User: How does this nanobody sit on its target, 6-carboxy-5,6,7,8-tetrahydropterin synthase from Magnetococcales?

Target: MKIARMFKFESAHRLPYHDGKCHRLHGHSYRLEMIFSGTVRQPDEKDPQSGFVADFGIVNDLVKEQLIDRYLDHRDLNASVPGIPYTSAEYLSAWIVGWCMRELEGHPQLGDLKIERVRVWETINAWAEADRQDAEGMNFHV

Starting design: QVQLVESGGGLVQAGGSLRLSCAASGSISSHHLMGWYRQAPGKQRELVAAIMGDTILEYADSVKGRFTLSRDNAKNTVYLQMNSLKPEDTAVYYCNVWRDEDYWGQGTQVTVSS

This is the structural model for those sequences.
Amino acid sequence: MKIARMFKFESAHRLPYHDGKCHRLHGHSYRLEMIFSGTVRQPDEKDPQSGFVADFGIVNDLVKEQLIDRYLDHRDLNASVPGIPYTSAEYLSAWIVGWCMRELEGHPQLGDLKIERVRVWETINAWAEADRQDAEGMNFHV
Amino acid sequence: QVQLVESGGGLVQAGGSLRLSCAASGSISSHHLMGWYRQAPGKQRELVAAIMGDTILEYADSVKGRFTLSRDNAKNTVYLQMNSLKPEDTAVYYCNVWRDEDYWGQGTQVTVSS
């Protein structure tokens, strides 16, 4: 079963190898989509998470506090995101997949929740999407 | 459309202080990246300081400890408090906001005499 959650944040970054305006510090209103998979819990009167893959409240709080507020929102991504070699949407989406694999998967409150893919919009019309294979293929220094 | 109005420039003696302000109007919100650049004669325009919401993102090394950037998010106005001014700070100071692209003010002259 798949579940999804959307987040928004404001960040600035530079693309140092760019030969246009993106070389300088500039900002975006980012949208983040995270798609997870997991097992739906069977109905059980003793299980408050019955019928869920994972409680959206728990997922939202962990992602908001441990990813968005810590590394992304109102930050310079080149300084705030550990181990990221470049701050394009492609690298950011793959880095976020990797973060989910390290920090969310195996969490006691999240059952068998797994990240499947992350999509990052820099603008309303432009996005990059990474899956687990993309995260493994990128060179992150964490 | 975005409009930027700078004020507060002028002539000051070395060691003096000035406060620049930049009021932004139009389709601008408190989360947009705003800041100050400066351009001295014969030099490239350089970033002085940048802020997003209430978060200072950067000061140029040459101004750290002397300049303070602040923002009134309700008015979309940024302030640059410039203390301990040096002749090397002489430049045209430009307000900048990023919304999908750069928007620039007309610039305000700061002249620091020895």
């Amino acid at each position: 079963m798949k579940i999804a959650r959307m987040f928004k944040f404001e960040s600035a970054h530079r693309l140092p190898y760019h030969d246009g305006k993106c070389h300088r510090l500039h900002g975006h209103s980012y949208r983040l989509e995270m798609i997870f998979s997991g097992t739906v819990r069977q109905p059980d009167e003793k299980d408050p998470q019955s019928g869920f893959v994972a409680d959206f409240g728990i997922v939202n709080d962990l992602v908001k506090e441990q990813l968005i507020d810590r590394y992304l929102d109102h930050r310079d991504l080149n300084a705030s995101v550990p181990g990221i070699p470049y701050t394009s949407a492609e690298y950011l989406s793959a880095w976020i997949v990797g973060w989910c694999m390290r920090e969310l998967e195996g969490h006691p409150q999240l059952g068998d929740l797994k990240i499947e893919r992350v999509r990052v919009w820099e603008t309303i019309n432009a996005w990059a999407e990474a899956d687990r294979q993309d995260a493994e293929g990128m060179n992150f220094h964490v | 459309q975005v409009q930027l109005v700078e004020s507060g420039g002028g002539l000051v003696q070395a060691g003096g202080s000035l406060r620049l302000s930049c009021a932004a109007s139009g389709s601008i919100s408190s989360h947009h990246l705003m800041g100050w650049y400066r351009q001295a004669p014969g030099k490239q325009r350089e970033l002085v300081a940048a802020i997003m919401g209430d978060t200072i993102l950067e000061y140029a090394d040459s101004v750290k400890g002397r300049f303070t950037l602040s923002r009134d998010n309700a008015k979309n106005t940024v302030y640059l408090q410039m203390n301990s001014l040096k002749p090397e700070d002489t430049a045209v100071y430009y307000c900048n906001v990023w919304r999908d692209e750069d928007y620039w003010g007309q610039g305000t002259q700061v002249t620091v005499s020895s």

Reply: All structures and outcomes here come from computation, not experiment. Numbering is sequential along each chain.

In CDR1, H31 rests against target E10 and H74, and L33 against target A12, L25 and H26. In CDR2, M52 covers target E10, S11, A12 and H74, L57 leans on target R75, and E58 forms a salt bridge with target R14. In CDR3, W98 lies against target K21, H26 and G27, hydrogen bonding to that glycine's backbone. Binder D102 and framework Y37 hold target R24.

Each design is compared with its parent, the best so far.

User: Does L33->F + L57->G retain less predicted affinity than the start?

Reply: Yes, far less. No reliable pose emerges. Phenylalanine may crowd the patch around target L25, and glycine removes the side chain that meets target R75, but either could be responsible.

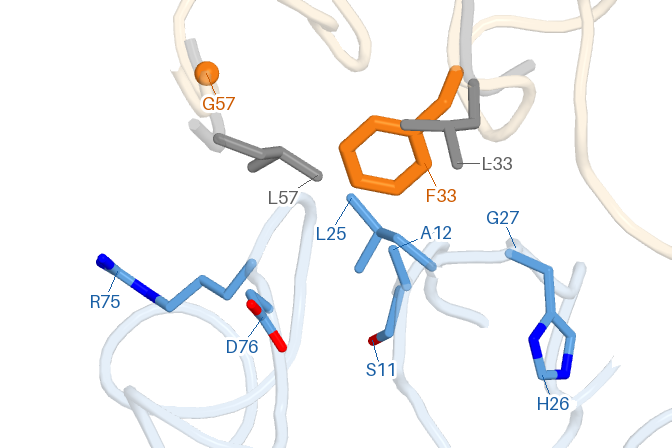
L33->F + L57->G is overlaid on the parent's pose near target A12, L25 and R75, with old side chains gray, new ones orange and target residues blue. The close-ups each come from a single predicted structure, whose polar contacts are dashed; some don't hold up in repeat predictions, and the text doesn't count them.

User: Is L33->I + L57->P predicted to bind more strongly?

Reply: No, much more weakly, again without a trustworthy pose. Isoleucine branches closer to the backbone than leucine, and proline restricts the backbone, so either might disturb the packing.

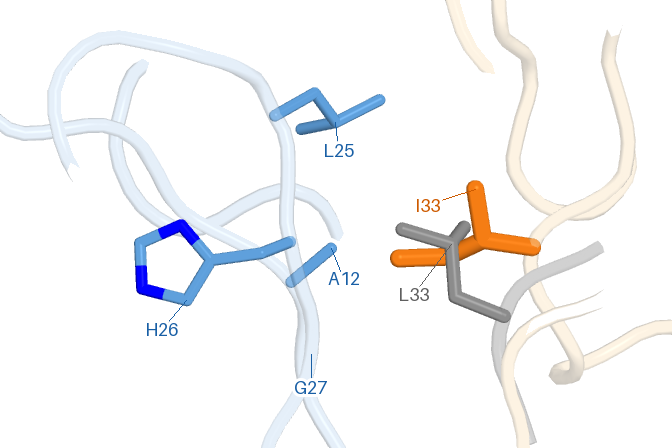
L33->I is shown beside target A12, L25, H26 and G27.

User: Does L57->E show enhanced affinity in the predictions?

Reply: No, greatly diminished. The binder cannot be placed with confidence, so there are no new contacts to read. Glutamate might seem a partner for target R75, but this spot apparently prefers leucine's nonpolar packing, perhaps because target D76 is nearby.

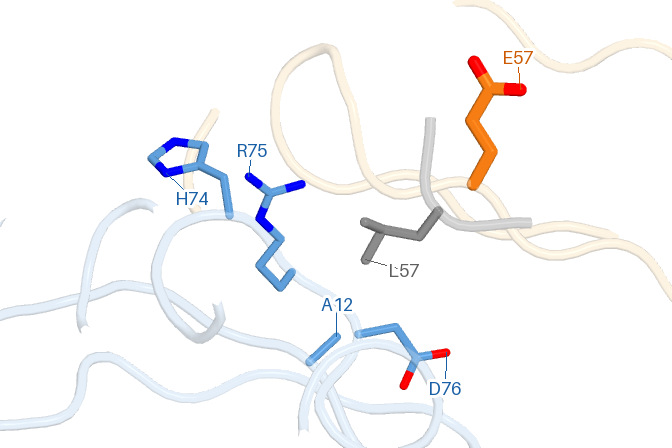
L57->E appears near target H74, R75 and D76.

User: Does T55->S + E58->Y lose predicted affinity?

Reply: No, it retains about the same. Binder position 55 still grazes target H74. Tyrosine gives up the salt bridge to target R14 but removes a negative charge near target D76, which binder L57 now contacts. These effects may cancel.

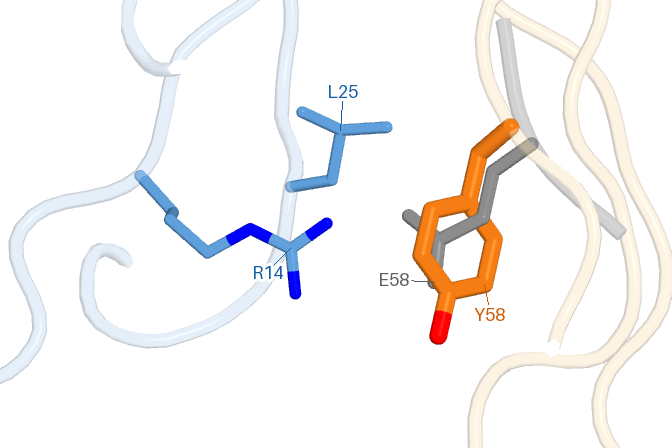
E58->Y is drawn with target R14 and L25.

User: Is W98->N a stronger binder?

Reply: Yes, it is predicted to be stronger, and becomes the parent. Asparagine loses tryptophan's packing against target K21 and G27 but keeps the H26 contact and the bond to G27's backbone. Binder D100 gains hydrogen bonds to target H28 and the G27 backbone, and binder L33 reaches that glycine too. The smaller residue plausibly lets CDR3 settle along this strand.

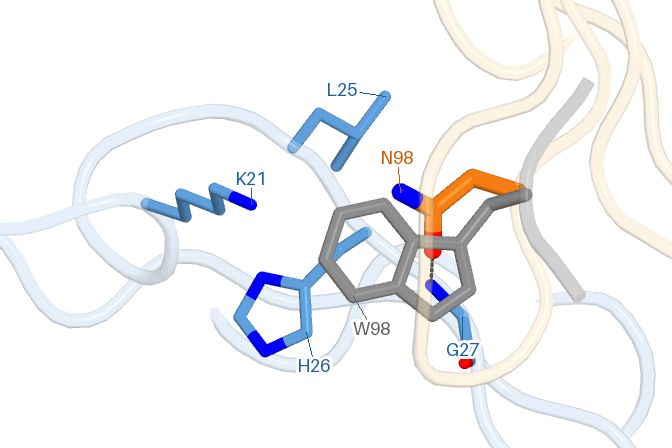
W98->N is shown with target K21, L25, H26 and G27.

User: Does L33->Y + G53->S enhance computed affinity over that parent?

Reply: No, it falls sharply. Where leucine meets target A12, L25, H26 and G27, tyrosine keeps only L25, and binder D100 loses its backbone bond to target G27. Binder position 53 still just brushes target H74. The ring seems too bulky, although the substitutions are not separated.

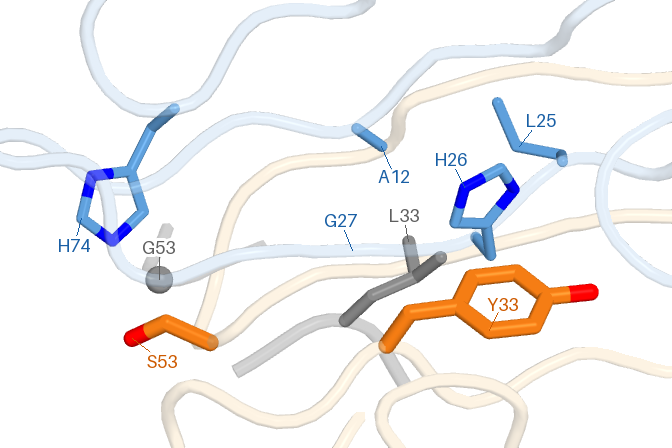
L33->Y + G53->S appears among target A12, L25, G27 and H74.

User: Does H31->D + R99->H retain less affinity?

Reply: No, it is predicted to hold more, and both substitutions carry forward. Binder R99 only skims target G27 and S29. Histidine nestles against target E10, G27 and H28, hydrogen bonding to target E10 and S29 and to the backbone of target H28 and S29. Binder N98 adds a bond to target L25's backbone, and framework W104 meets target R24. Binder D31 keeps its predecessor's contacts, despite the like charge of target E10. A compact polar ring seems to suit these strands, though neither substitution is tested alone.

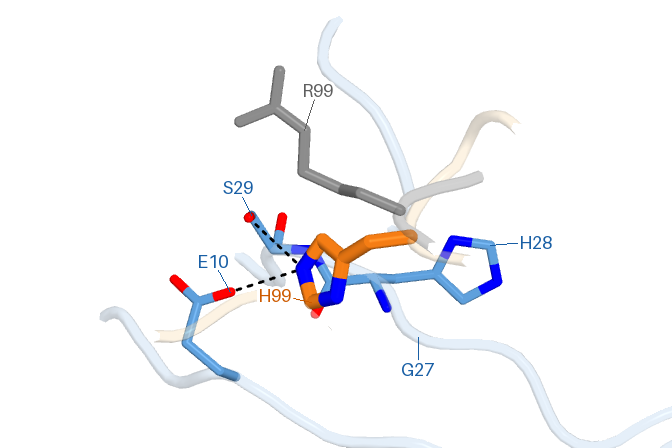
R99->H is drawn with target E10, G27, H28 and S29.

User: Is L57->Y + E58->T modelled as a stronger binder than this parent?

Reply: No, as a far weaker one. Binder position 57 leaves target R75 for A12 and L25, while threonine loses the salt bridge to target R14. Losing that bridge is tolerated in the E58->Y design, so suspicion leans toward position 57.

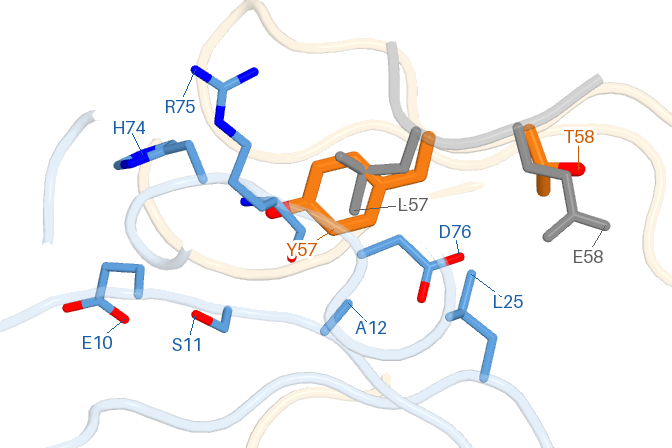
L57->Y + E58->T is shown near target A12, L25 and R75.

User: Does M52->H + L57->E show enhanced predicted affinity?

Reply: No, greatly diminished. Histidine lacks methionine's contact with target A12. Glutamate trades target R75 for D76, bonding to its backbone but bringing negative charges together. Lost nonpolar packing and repulsion could both contribute.

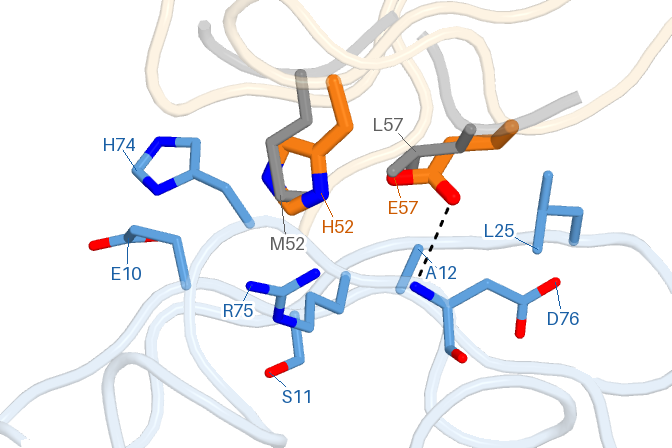
M52->H + L57->E appears with target A12, H74, R75 and D76.

User: Does T55->Y retain less computed affinity?

Reply: No, about the same, so the parent stays. Threonine hardly reaches target H74, whereas tyrosine lies against target H74 and R75 and hydrogen bonds to the latter. Binder L33 loses target G27, but the contacts do not clearly explain why nothing is gained.

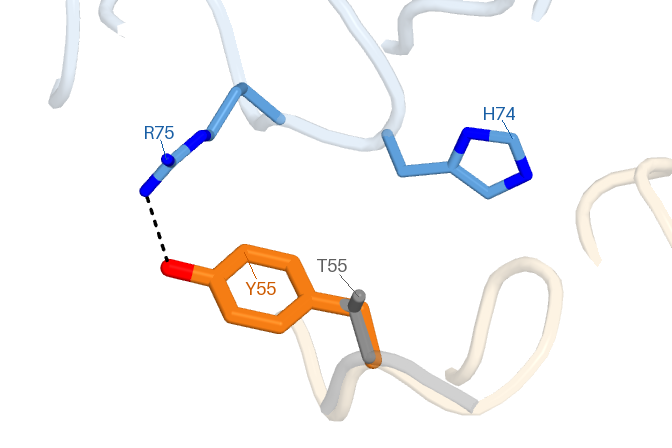
T55->Y is drawn beside target H74 and R75.

User: Is I56->V a stronger binder?

Reply: No, it is expected to bind about as well. Neither side chain at this CDR2 position makes lasting contact with the target.

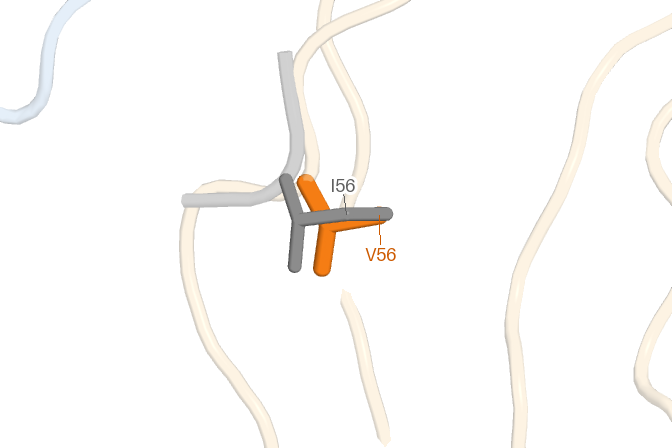
I56->V is shown with no target residue close enough to draw.

User: Does M52->H + E58->D enhance modelled affinity?

Reply: No, it drops steeply. Aspartate preserves the salt bridge to target R14, but histidine again misses target A12, and binder D31 stops packing against target H74. Both M52->H designs share these losses, suggesting that flexible, nonpolar methionine fits better, though neither isolates it.

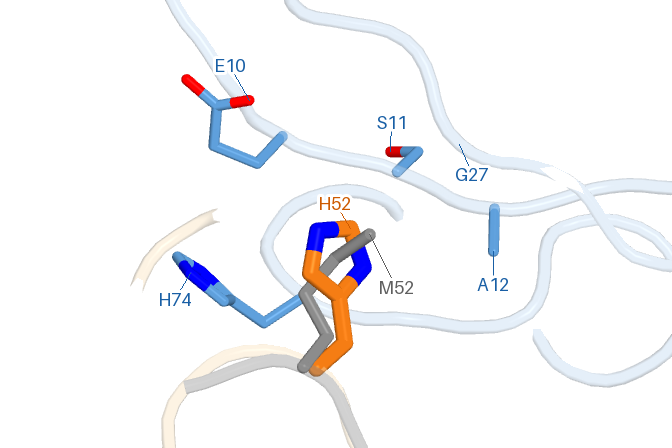
M52->H appears with target E10, S11, A12 and H74.

User: Does G53->A give up any predicted affinity?

Reply: No, it retains about the same. Alanine, like glycine, only grazes target H74. Binder Y37 gains packing against target R24, perhaps offsetting that lost by binder D31 and L33 against target H74 and G27.

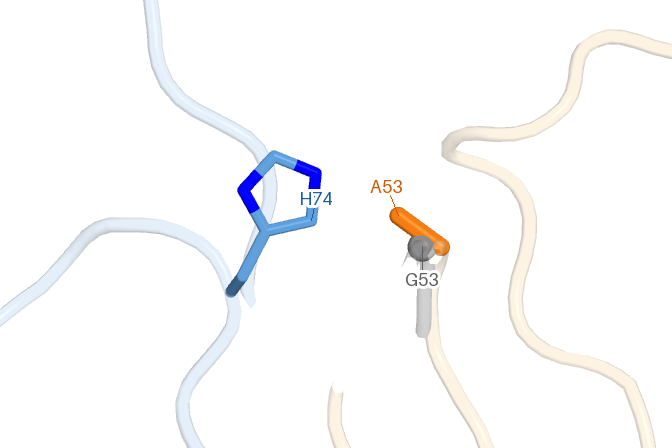
G53->A is drawn beside target H74.

User: Is D31->S + N96->S predicted to bind more strongly?

Reply: No, about as well. Binder S31 keeps the hydrogen bond to target H74 without a like charge beside target E10. In CDR3, position 96 loses its faint touch on target R24, and the bonds from binder Y37 to target R24 and binder N98 to target L25 disappear. Reduced repulsion may balance those losses.

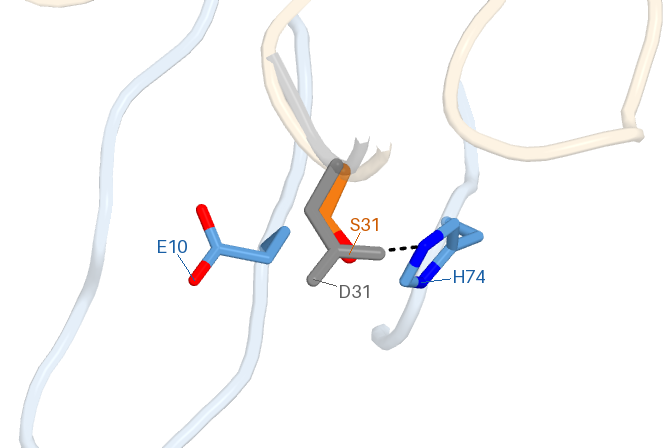
D31->S is shown with target E10 and H74.

User: Does S29->T in the binder's CDR1 show enhanced affinity?

Reply: No, the predicted affinity is comparable. Neither serine nor threonine engages the target consistently.

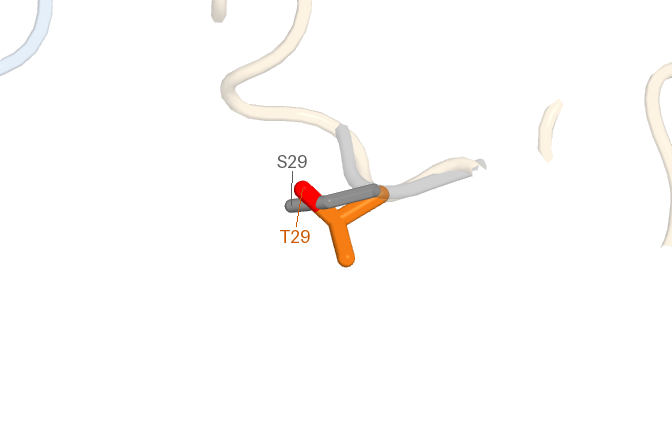
Binder S29->T appears with no target residue in drawing range.

User: Does T55->S alone retain less computed affinity?

Reply: No, about the same. Both residues merely brush target H74, so threonine's methyl group seems dispensable.

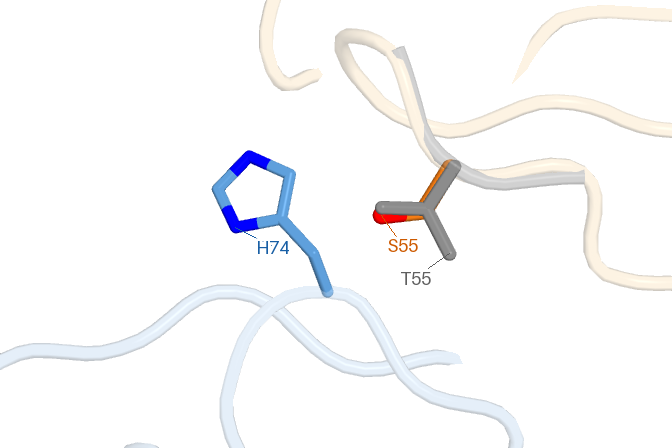
T55->S is drawn near target H74.

User: Which design is best overall?

Reply: The one carrying H31->D + W98->N + R99->H. It is predicted to bind far better than the start, with a confidently modelled interface.

Final design: QVQLVESGGGLVQAGGSLRLSCAASGSISSDHLMGWYRQAPGKQRELVAAIMGDTILEYADSVKGRFTLSRDNAKNTVYLQMNSLKPEDTAVYYCNVNHDEDYWGQGTQVTVSS

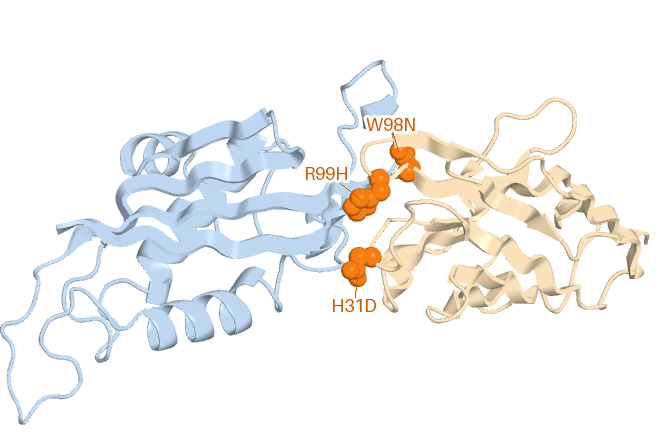
The whole complex shows the target in pale blue and the binder in pale orange, with H31->D + W98->N + R99->H as orange spheres.

User: What does this target want from a binder?

Reply: The predictions favor compact polar CDR3 residues, N98, H99 and D100, hydrogen bonding along target L25 to S29, largely through its backbone. Beside them, they favor medium-sized nonpolar side chains: binder L33 against target A12 and L25, M52 reaching target A12, and L57 against target R75. Binder Y37, D102 and W104 surround target R24, though their importance is untested.

Binder positions 29, 31, 53, 55, 56, 58 and 96 each tolerate some change, and extra contacts alone need not help. The predictions argue against tryptophan at binder position 98 and glutamate at 57. On the evidence of paired substitutions only, they also discourage other replacements of binder L57, aromatic or beta-branched residues at 33, and histidine at 52.